# Designing a nanobody against an antibiotic biosynthesis monooxygenase

The target is an antibiotic biosynthesis monooxygenase from Actinomycetes.

Target sequence: MSVIMIAEVAGADATFIDAMRAAGVAEALATRPGFVSHISGAADSGYRVVEVWESREAHQDWVDKVVLPNMPPGAPAPTTEYIDLLMAVPEG

Starting nanobody (VHH), with both chains numbered sequentially as shown: QVQLQESGGGSVQPGGSLTLSCAASGYTDGTFVMGWFRQAPGKENEGVAAIFIYTGITTYADSVKGRFTISRDNAKDTVYLRMNSLKPEDTAIYYCASFVIYDDEGFFEVYWGQGTQVTVSS

In silico complex, binder last:
């Protein structure tokens, strides 16, 4: 069952995200096994991310193999929620 | 707070080479990416190259692949941009950026240098 992953990235705003996109993060993500889609935007409380993955395990593998190794040791993970995907339009 | 000092800009003819450097100081423990951005007159700021500090992975804009190389001195908080085969289209102010996460709160900041001019003209 595909999942919706929801996360909040505190302190990130449009400028930070534009810079990360220019640094090639989108390309790395788009090629990950099990990745389906990414949308994100600025909210009052920070940058909110919504992604679809083929499984929770696929997203966790991305975090463990790519995200965390590129962060300082002990960096905290963003708050992450997973929700079962029941419907998407357009259908993938 | 992170302070960034760029150097190495200047004027060259098409086909020439320059190497830019960017030294970081202050709070550098949370830096996980450093990179180069550029802004040409009347244009938006665009990413040029970046290096992920802990893995050494590098990324490049399509317009500079094969011509520019980003590298880092592992013993220092300094990154370099070696620019070969320069074209008039590369003329811009080049800015160094440092991407920082603050561990306790997990929030992100970007710090910018003041920029260094690169001019490529006949």
């Amino acid at each position: 069952m595909s999942v919706i992953m929801i996360a909040e990235v505190a302190g990130a705003d449009a400028t930070f995200i534009d810079a990360m996109r220019a640094a090639g993060v989108a390309e790395a993500l788009a090629t990950r096994p099990g990745f389906v889609s990414h949308i994100s935007g600025a909210a009052d409380s920070g940058y909110r991310v919504v992604e679809v993955w083929e499984s929770r395990e696929a997203h966790q593998d991305w975090v463990d193999k790519v995200v965390l190794p590129n962060m300082p040791p002990g960096a905290p993970a963003p708050t992450t929620e997973y929700i079962d995907l029941l419907m998407a339009v357009p259908e993938g | 707070q992170v302070q960034l000092q760029e150097s190495g800009g200047g004027s060259v003819q098409p086909g020439g080479s320059l190497t830019l450097s960017c030294a970081a100081s202050g709070y550098t423990d949370g830096t996980f990416v450093m990179g180069w951005f550029r802004q040409a007159p009347g244009k938006e700021n665009e990413g040029v190259a970046a290096i992920f500090i802990y893995t050494g992975i590098t990324t490049y804009a399509d317009s500079v692949k094969g011509r520019f190389t980003i590298s880092r001195d592992n013993a220092k908080d300094t990154v370099y941009l070696r620019m070969n085969s320069l074209k008039p289209e590369d003329t811009a102010i080049y800015y160094c950026a440092s991407f920082v996460i603050y561990d306790d709160e997990g929030f992100f900041e970007v710090y910018w240098g003041q920029g260094t001019q690169v001019t490529v003209s006949s």

Every structure and outcome here is a computed prediction, with no binding measurement behind it.

## The binder's CDR2 loop

The first design makes two changes in the binder, Tyr54Leu and Asp103Phe. Tyr54, in CDR2, lies against target Asn70, Met71, Pro72 and Pro73, while Asp103, in CDR3, only grazes target Pro73, Ala75 and Pro76. The predicted affinity is sharply down. No reliable bound arrangement emerges, so the starting nanobody remains the parent sequence, the best so far and the one on which changes are made. Aromatic rings stack well on prolines, which makes the lost tyrosine a plausible cause, but this design cannot separate the two changes.

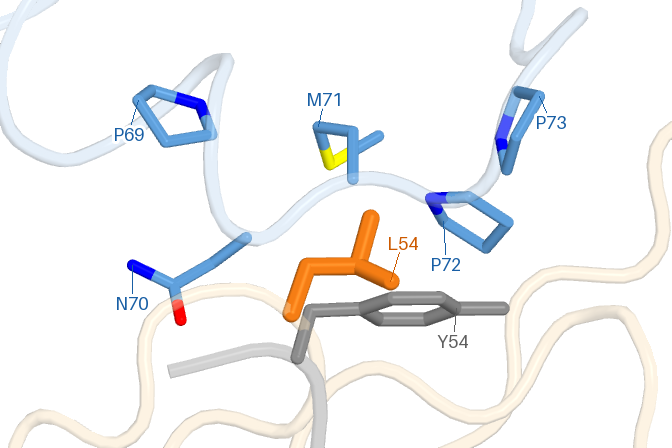
Tyr54Leu beside target Pro69 to Pro73, with the old side chain in gray, the new one in orange and target residues in blue. These views use one predicted model apiece and draw its polar contacts as dashes; some don't hold up in repeat predictions, and the text doesn't count them.

Tyr54Ser, made alone, puts a small polar side chain in place of the ring that covers target Asn70 to Pro73. It seems from the prediction that this variant binds far less strongly than the parent sequence. The binder cannot be placed with confidence, and the change is dropped. Serine keeps a hydroxyl group, so what this surface probably needs from tyrosine is its reach and broad, flat ring.

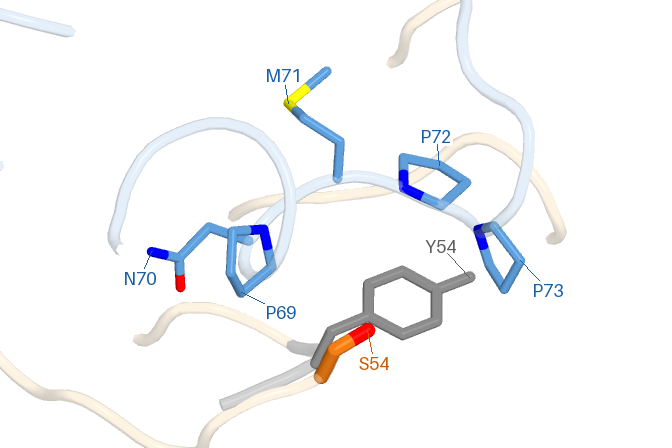
Tyr54Ser laid onto the parent's pose, next to target Pro69 to Pro73.

The next design pairs Asp29Val with Phe52Ser. Asp29, in CDR1, just brushes target Pro72, whereas Phe52, in CDR2, rests on target Val25 and Asn70. Under these changes, modelled affinity for the target falls steeply. There is no dependable complex to inspect, and neither change is kept. Serine may be too small and polar to fill the space between those two helical target residues, though Asp29Val could also contribute.

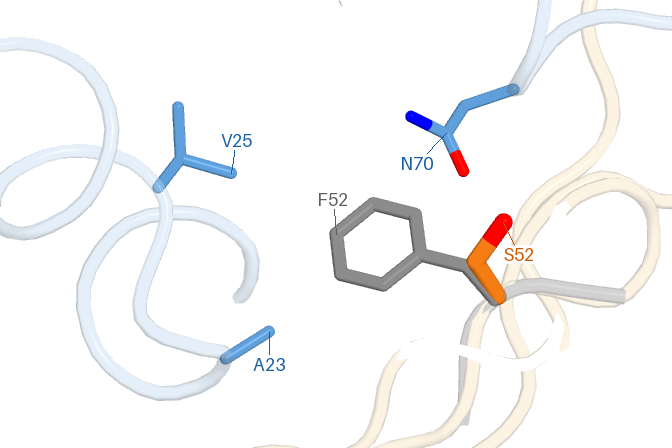
Phe52Ser superimposed on the parent's pose, with target Ala23, Val25 and Asn70.

Phe52Val and Thr59Trp both fall in CDR2. Phe52 contacts target Val25 and Asn70, and Thr59 hydrogen-bonds to the backbone of target Ala23 while touching target Gly24. This pair in the binder is expected to lower affinity for the target greatly. The binding geometry is left uncertain, and the parent sequence stands. Valine is hydrophobic but may be too short to replace the ring, and tryptophan may crowd a spot close to the target's backbone.

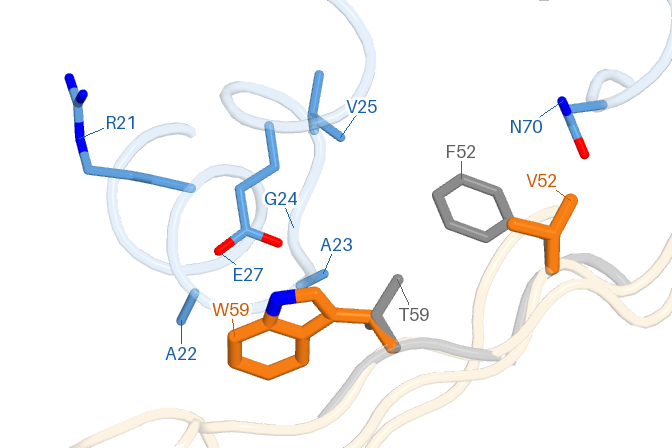
Phe52Val and Thr59Trp laid onto the parent's pose, near target Ala23, Gly24, Val25 and Asn70.

## CDR3 and the target's loops

Phe107Ile replaces a CDR3 ring that leans on Gly11, in a loop of the target. The predicted affinity is up, and this design becomes the parent sequence. Ile107 hardly reaches that glycine, but neighbouring binder Phe108 gains a backbone-to-backbone hydrogen bond with it. Elsewhere, the binder's framework residue Phe37 loses contact with target Ala19. Glycine leaves its backbone accessible, and a smaller side chain at binder position 107 may let the two main chains meet.

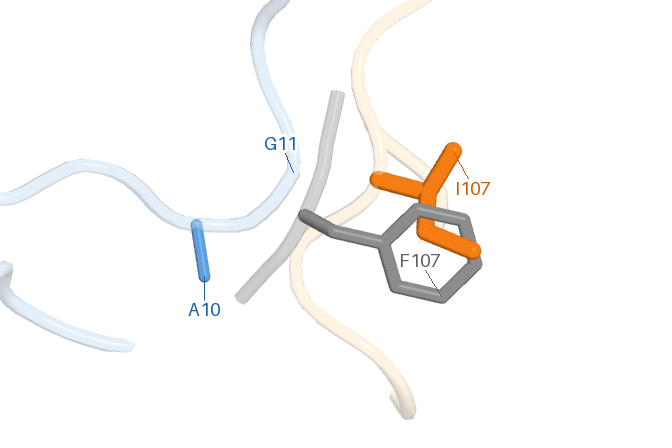
Phe107Ile beside target Ala10 and Gly11.

Asp103Asn and Glu109Asn each remove a negative charge from CDR3. In the current parent, Asp103 sits against target Ala75, and Glu109 makes only glancing contact with target Phe16. In the model, this variant seems to bind more strongly than the parent sequence, and both changes are carried forward. Asn103 hydrogen-bonds to the backbone of target Pro73 and contacts target Ala75 and Pro76, while Asn109 still only skims target Phe16. Unlike a charged aspartate, asparagine can donate a hydrogen bond to a backbone carbonyl. That is a plausible source of the gain, although neither change is tested alone.

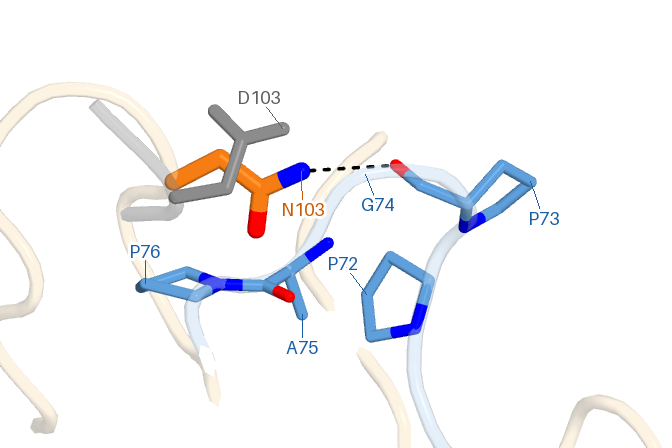
Asp103Asn alongside target Pro72 to Pro76.

## CDR2 and the target's helices

Thr55Arg is combined with Ile107Leu. Thr55, in CDR2, touches target Pro69 and Asn70 and hydrogen-bonds to the latter, while Ile107 has only a faint contact with target Gly11. Under this pair, computed affinity drops a long way. The prediction settles on no trustworthy complex, and both changes are discarded. A long, charged arginine may fit poorly where threonine makes a close hydrogen bond, but leucine could also disturb the shape of CDR3.

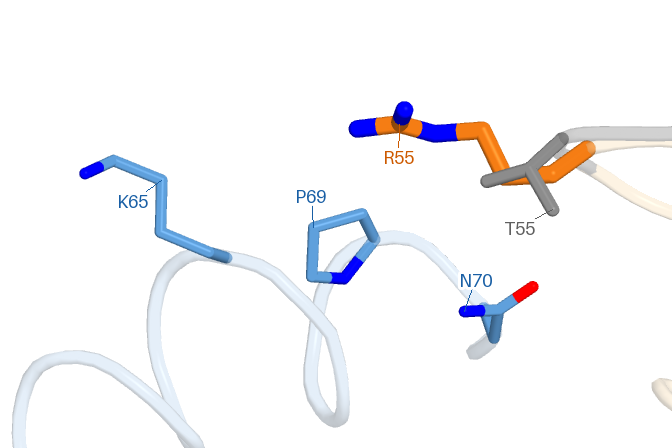
Thr55Arg with target Lys65, Pro69 and Asn70.

Phe52Tyr adds a hydroxyl to the ring that meets target Val25 and Asn70. This change in the binder is expected to lower affinity, so the parent sequence stays as it is. Tyr52 keeps both contacts and adds a hydrogen bond to the backbone of target Val25, so the contacts do not explain the loss. One possibility is that stripping water from the hydroxyl costs more than the new bond returns.

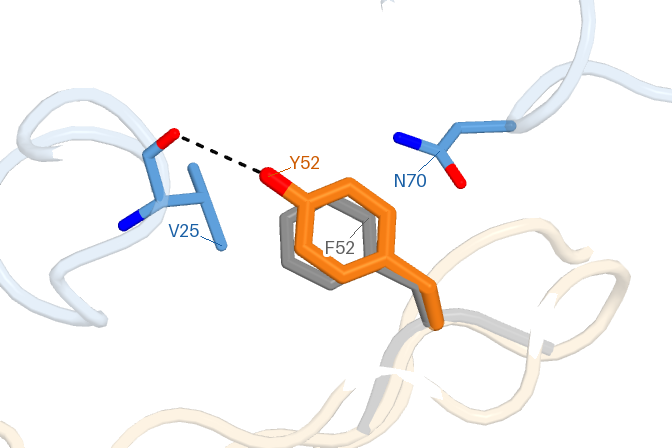
Phe52Tyr next to target Val25 and Asn70.

Thr59Val swaps a hydroxyl for a methyl group in the residue that hydrogen-bonds to the backbone of target Ala23. The predicted affinity is about flat, and the parent sequence keeps its threonine. Val59 gives up the hydrogen bond and rests against target Gly24. The bond may be worth little, or packing by a side chain of similar size may make up for it.

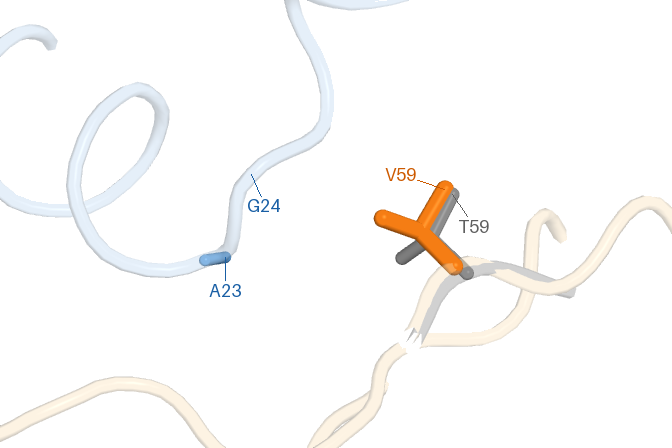
Thr59Val beside target Ala23 and Gly24.

Another design combines Val33Leu with Phe52Tyr. Val33, in CDR1, has no consistent contact with the target, and Phe52 lies on target Val25 and Asn70. It seems that this variant binds more strongly than the parent sequence in the prediction, and it becomes the new parent. Leu33 reaches target Met20, while Tyr52 keeps only the contact with target Asn70. Binder Gly47, in the framework, gains a main-chain hydrogen bond with the backbone of target Ala22, and binder Tyr54 loses its contact with target Asn70.

Since Phe52Tyr alone is unfavourable on the same parent, Val33Leu makes the difference, perhaps because its longer hydrophobic side chain suits the target's methionine. Whether leucine would do as well without Tyr52 is untested.

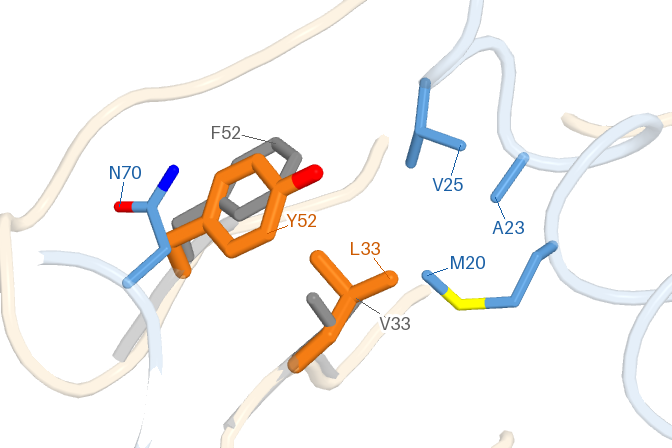
Val33Leu and Phe52Tyr with target Met20, Ala23, Val25 and Asn70.

## CDR3 and the surface around target Phe16

Phe99Ser removes a CDR3 ring that nestles against Phe16, Ala19 and Met20 on a target helix. This change is expected to reduce affinity for the target severely, and it is not kept. The binder adopts a different pose, in which Ser99 hydrogen-bonds to the backbone of target Ala23. The shift suggests that the ring anchors the binder on this hydrophobic helix face in a way that a small polar group cannot.

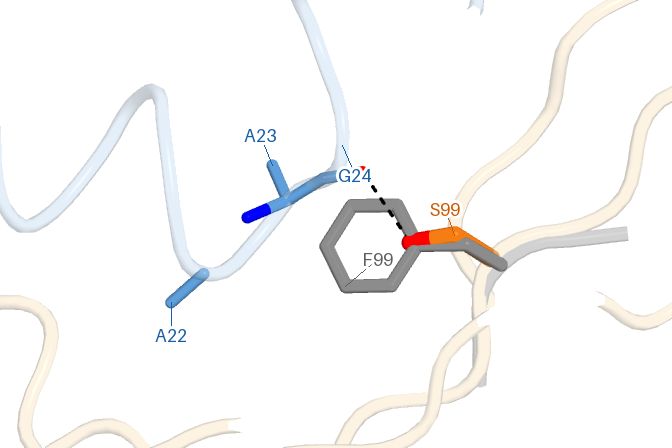
Phe99Ser near target Ala22, Ala23 and Gly24, with the parent binder laid onto the variant's pose.

Phe99Glu puts a longer, charged side chain in place of the same ring, facing target Phe16, Ala19 and Met20. Under Phe99Glu, predicted affinity goes far down. No convincing bound structure appears, and Phe99 stays. These nonpolar target residues offer a carboxylate no partner, so burying it is probably costly.

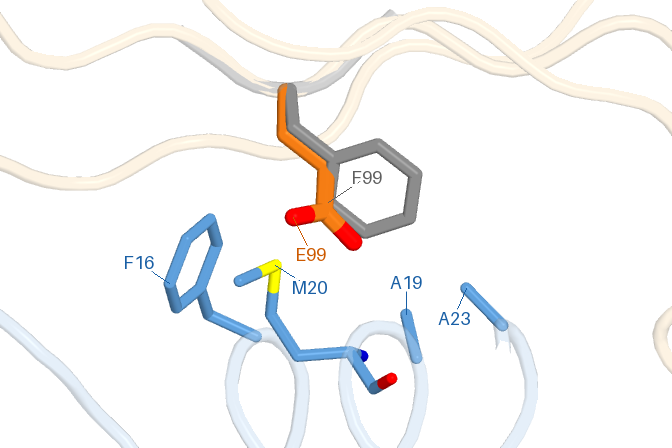
Phe99Glu laid onto the parent's pose, with target Phe16, Ala19, Met20 and Ala23.

Tyr54Lys and Phe99Pro are made together. Tyr54 now covers target Met71, Pro72 and Pro73, and Phe99 covers target Phe16, Ala19 and Met20. The pair is expected to weaken binding greatly. The model gives no clear placement, and the parent sequence is retained. Both positions lose rings whose other replacements have fared poorly, and proline may also distort the backbone at the base of CDR3, but the share of each change is unknown.

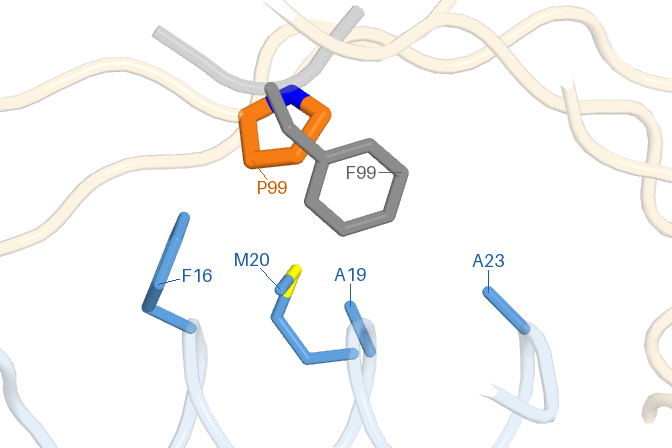
Phe99Pro superimposed on the parent's pose, facing target Phe16, Ala19, Met20 and Ala23.

Gly106Arg and Phe108Tyr lie further along CDR3. Gly106 lightly touches target Gly11 and Pro76. Phe108 fits among target Val9, Ala12, Phe16 and Met71, and holds the backbone hydrogen bond to target Gly11. The computed affinity is steeply down. The complex is too uncertain to read contacts from, and neither change is adopted. A hydroxyl may be unwelcome in that nonpolar site, or arginine may add bulk where the loop needs glycine's flexibility.

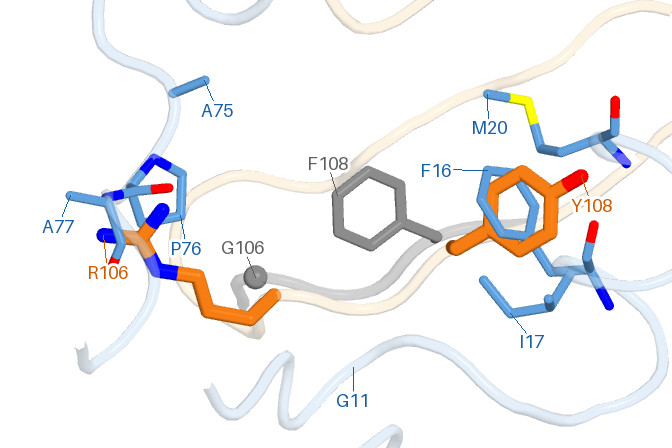
Gly106Arg and Phe108Tyr laid onto the parent's pose, near target Gly11, Phe16, Met20 and Pro76.

## CDR1 beside target Pro72

Gly30His adds a side chain to a CDR1 residue that only grazes target Pro72. The modelled variant seems to bind less strongly than the parent sequence, so glycine stays. His30 touches the proline just as lightly, leaving the loss unexplained by contacts. The loop may prefer a backbone shape that glycine adopts more easily.

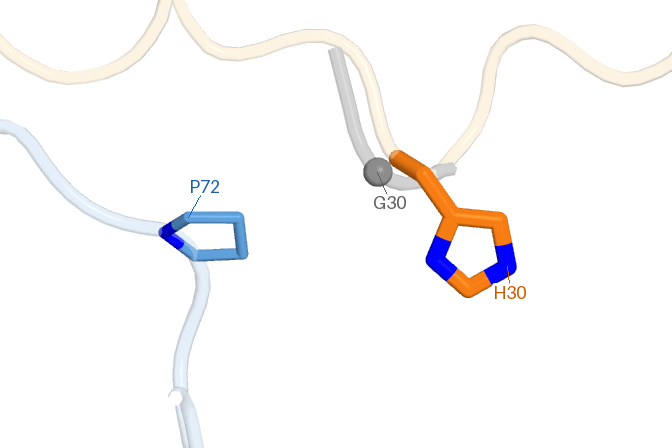
Gly30His beside target Pro72.

Gly30Met is paired with Tyr54His. Gly30 brushes target Pro72, and Tyr54 spans target Met71, Pro72 and Pro73. Under these changes, expected affinity falls greatly, and the parent sequence is unchanged. Met30 remains barely in contact with target Pro72, while His54 keeps that proline but loses the residues on either side. The smaller, more polar ring may cover too little of the target loop, though the loss of binder Gly30 may also count.

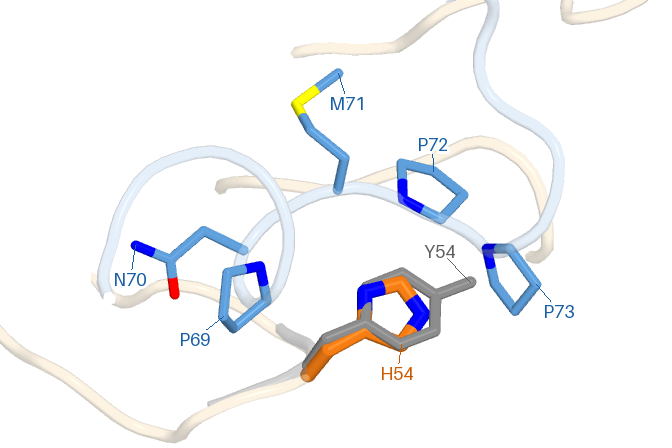
Tyr54His next to target Pro69 to Pro73.

## The whole interface

The best design carries Val33Leu, Phe52Tyr, Asp103Asn, Phe107Ile and Glu109Asn. It is predicted to bind far more strongly than the starting nanobody, and its interface is modelled with confidence.

Final sequence: QVQLQESGGGSVQPGGSLTLSCAASGYTDGTFLMGWFRQAPGKENEGVAAIYIYTGITTYADSVKGRFTISRDNAKDTVYLRMNSLKPEDTAIYYCASFVIYNDEGIFNVYWGQGTQVTVSS

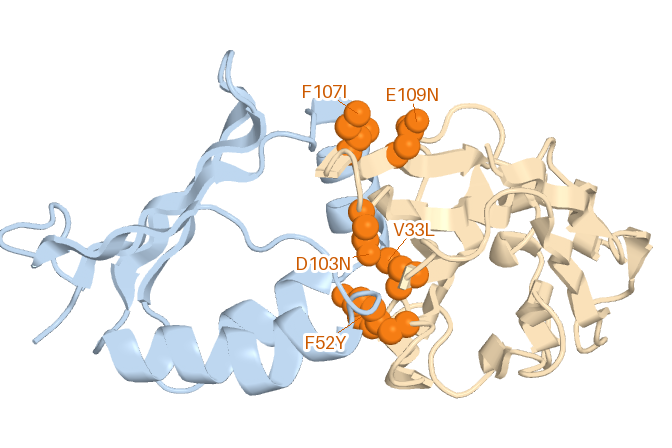
The final complex, with the target in pale blue, the binder in pale orange and side chains that differ from the start as orange spheres.

The predictions favour a binder that covers two largely nonpolar target surfaces with aromatic rings. Binder Phe99 sits on the target helix bearing Phe16, Ala19 and Met20, and binder Tyr54 lies along the target loop from Met71 to Pro73. Single changes support both choices. Binder Phe32 and Phe108 bridge the two surfaces and Ile101 adds to the loop contact, although none of these is changed alone. Leucine is favoured at binder position 33, reaching target Met20, at least alongside binder Tyr52.

Around this core, the favoured polar contacts mostly go to the target's backbone: binder Asn103 to target Pro73, and the main chains of binder Phe108 and Gly47 to target Gly11 and Ala22. In the binder, the predictions prefer isoleucine to phenylalanine at 107, asparagines to acids at 103 and 109 taken together, and glycine at 30. Position 59 accepts threonine or valine. Keeping a ring at 52, threonine at 55 and glycine at 106 is prudent, though the evidence comes from paired changes.

Above all, the predictions disfavour replacing the binder's rings at 54 and 99 with small or charged side chains. They also give no reason to chase a hydrogen bond for its own sake, since Phe52Tyr alone gains one and loses predicted affinity, while Thr59Val loses one at little or no predicted cost.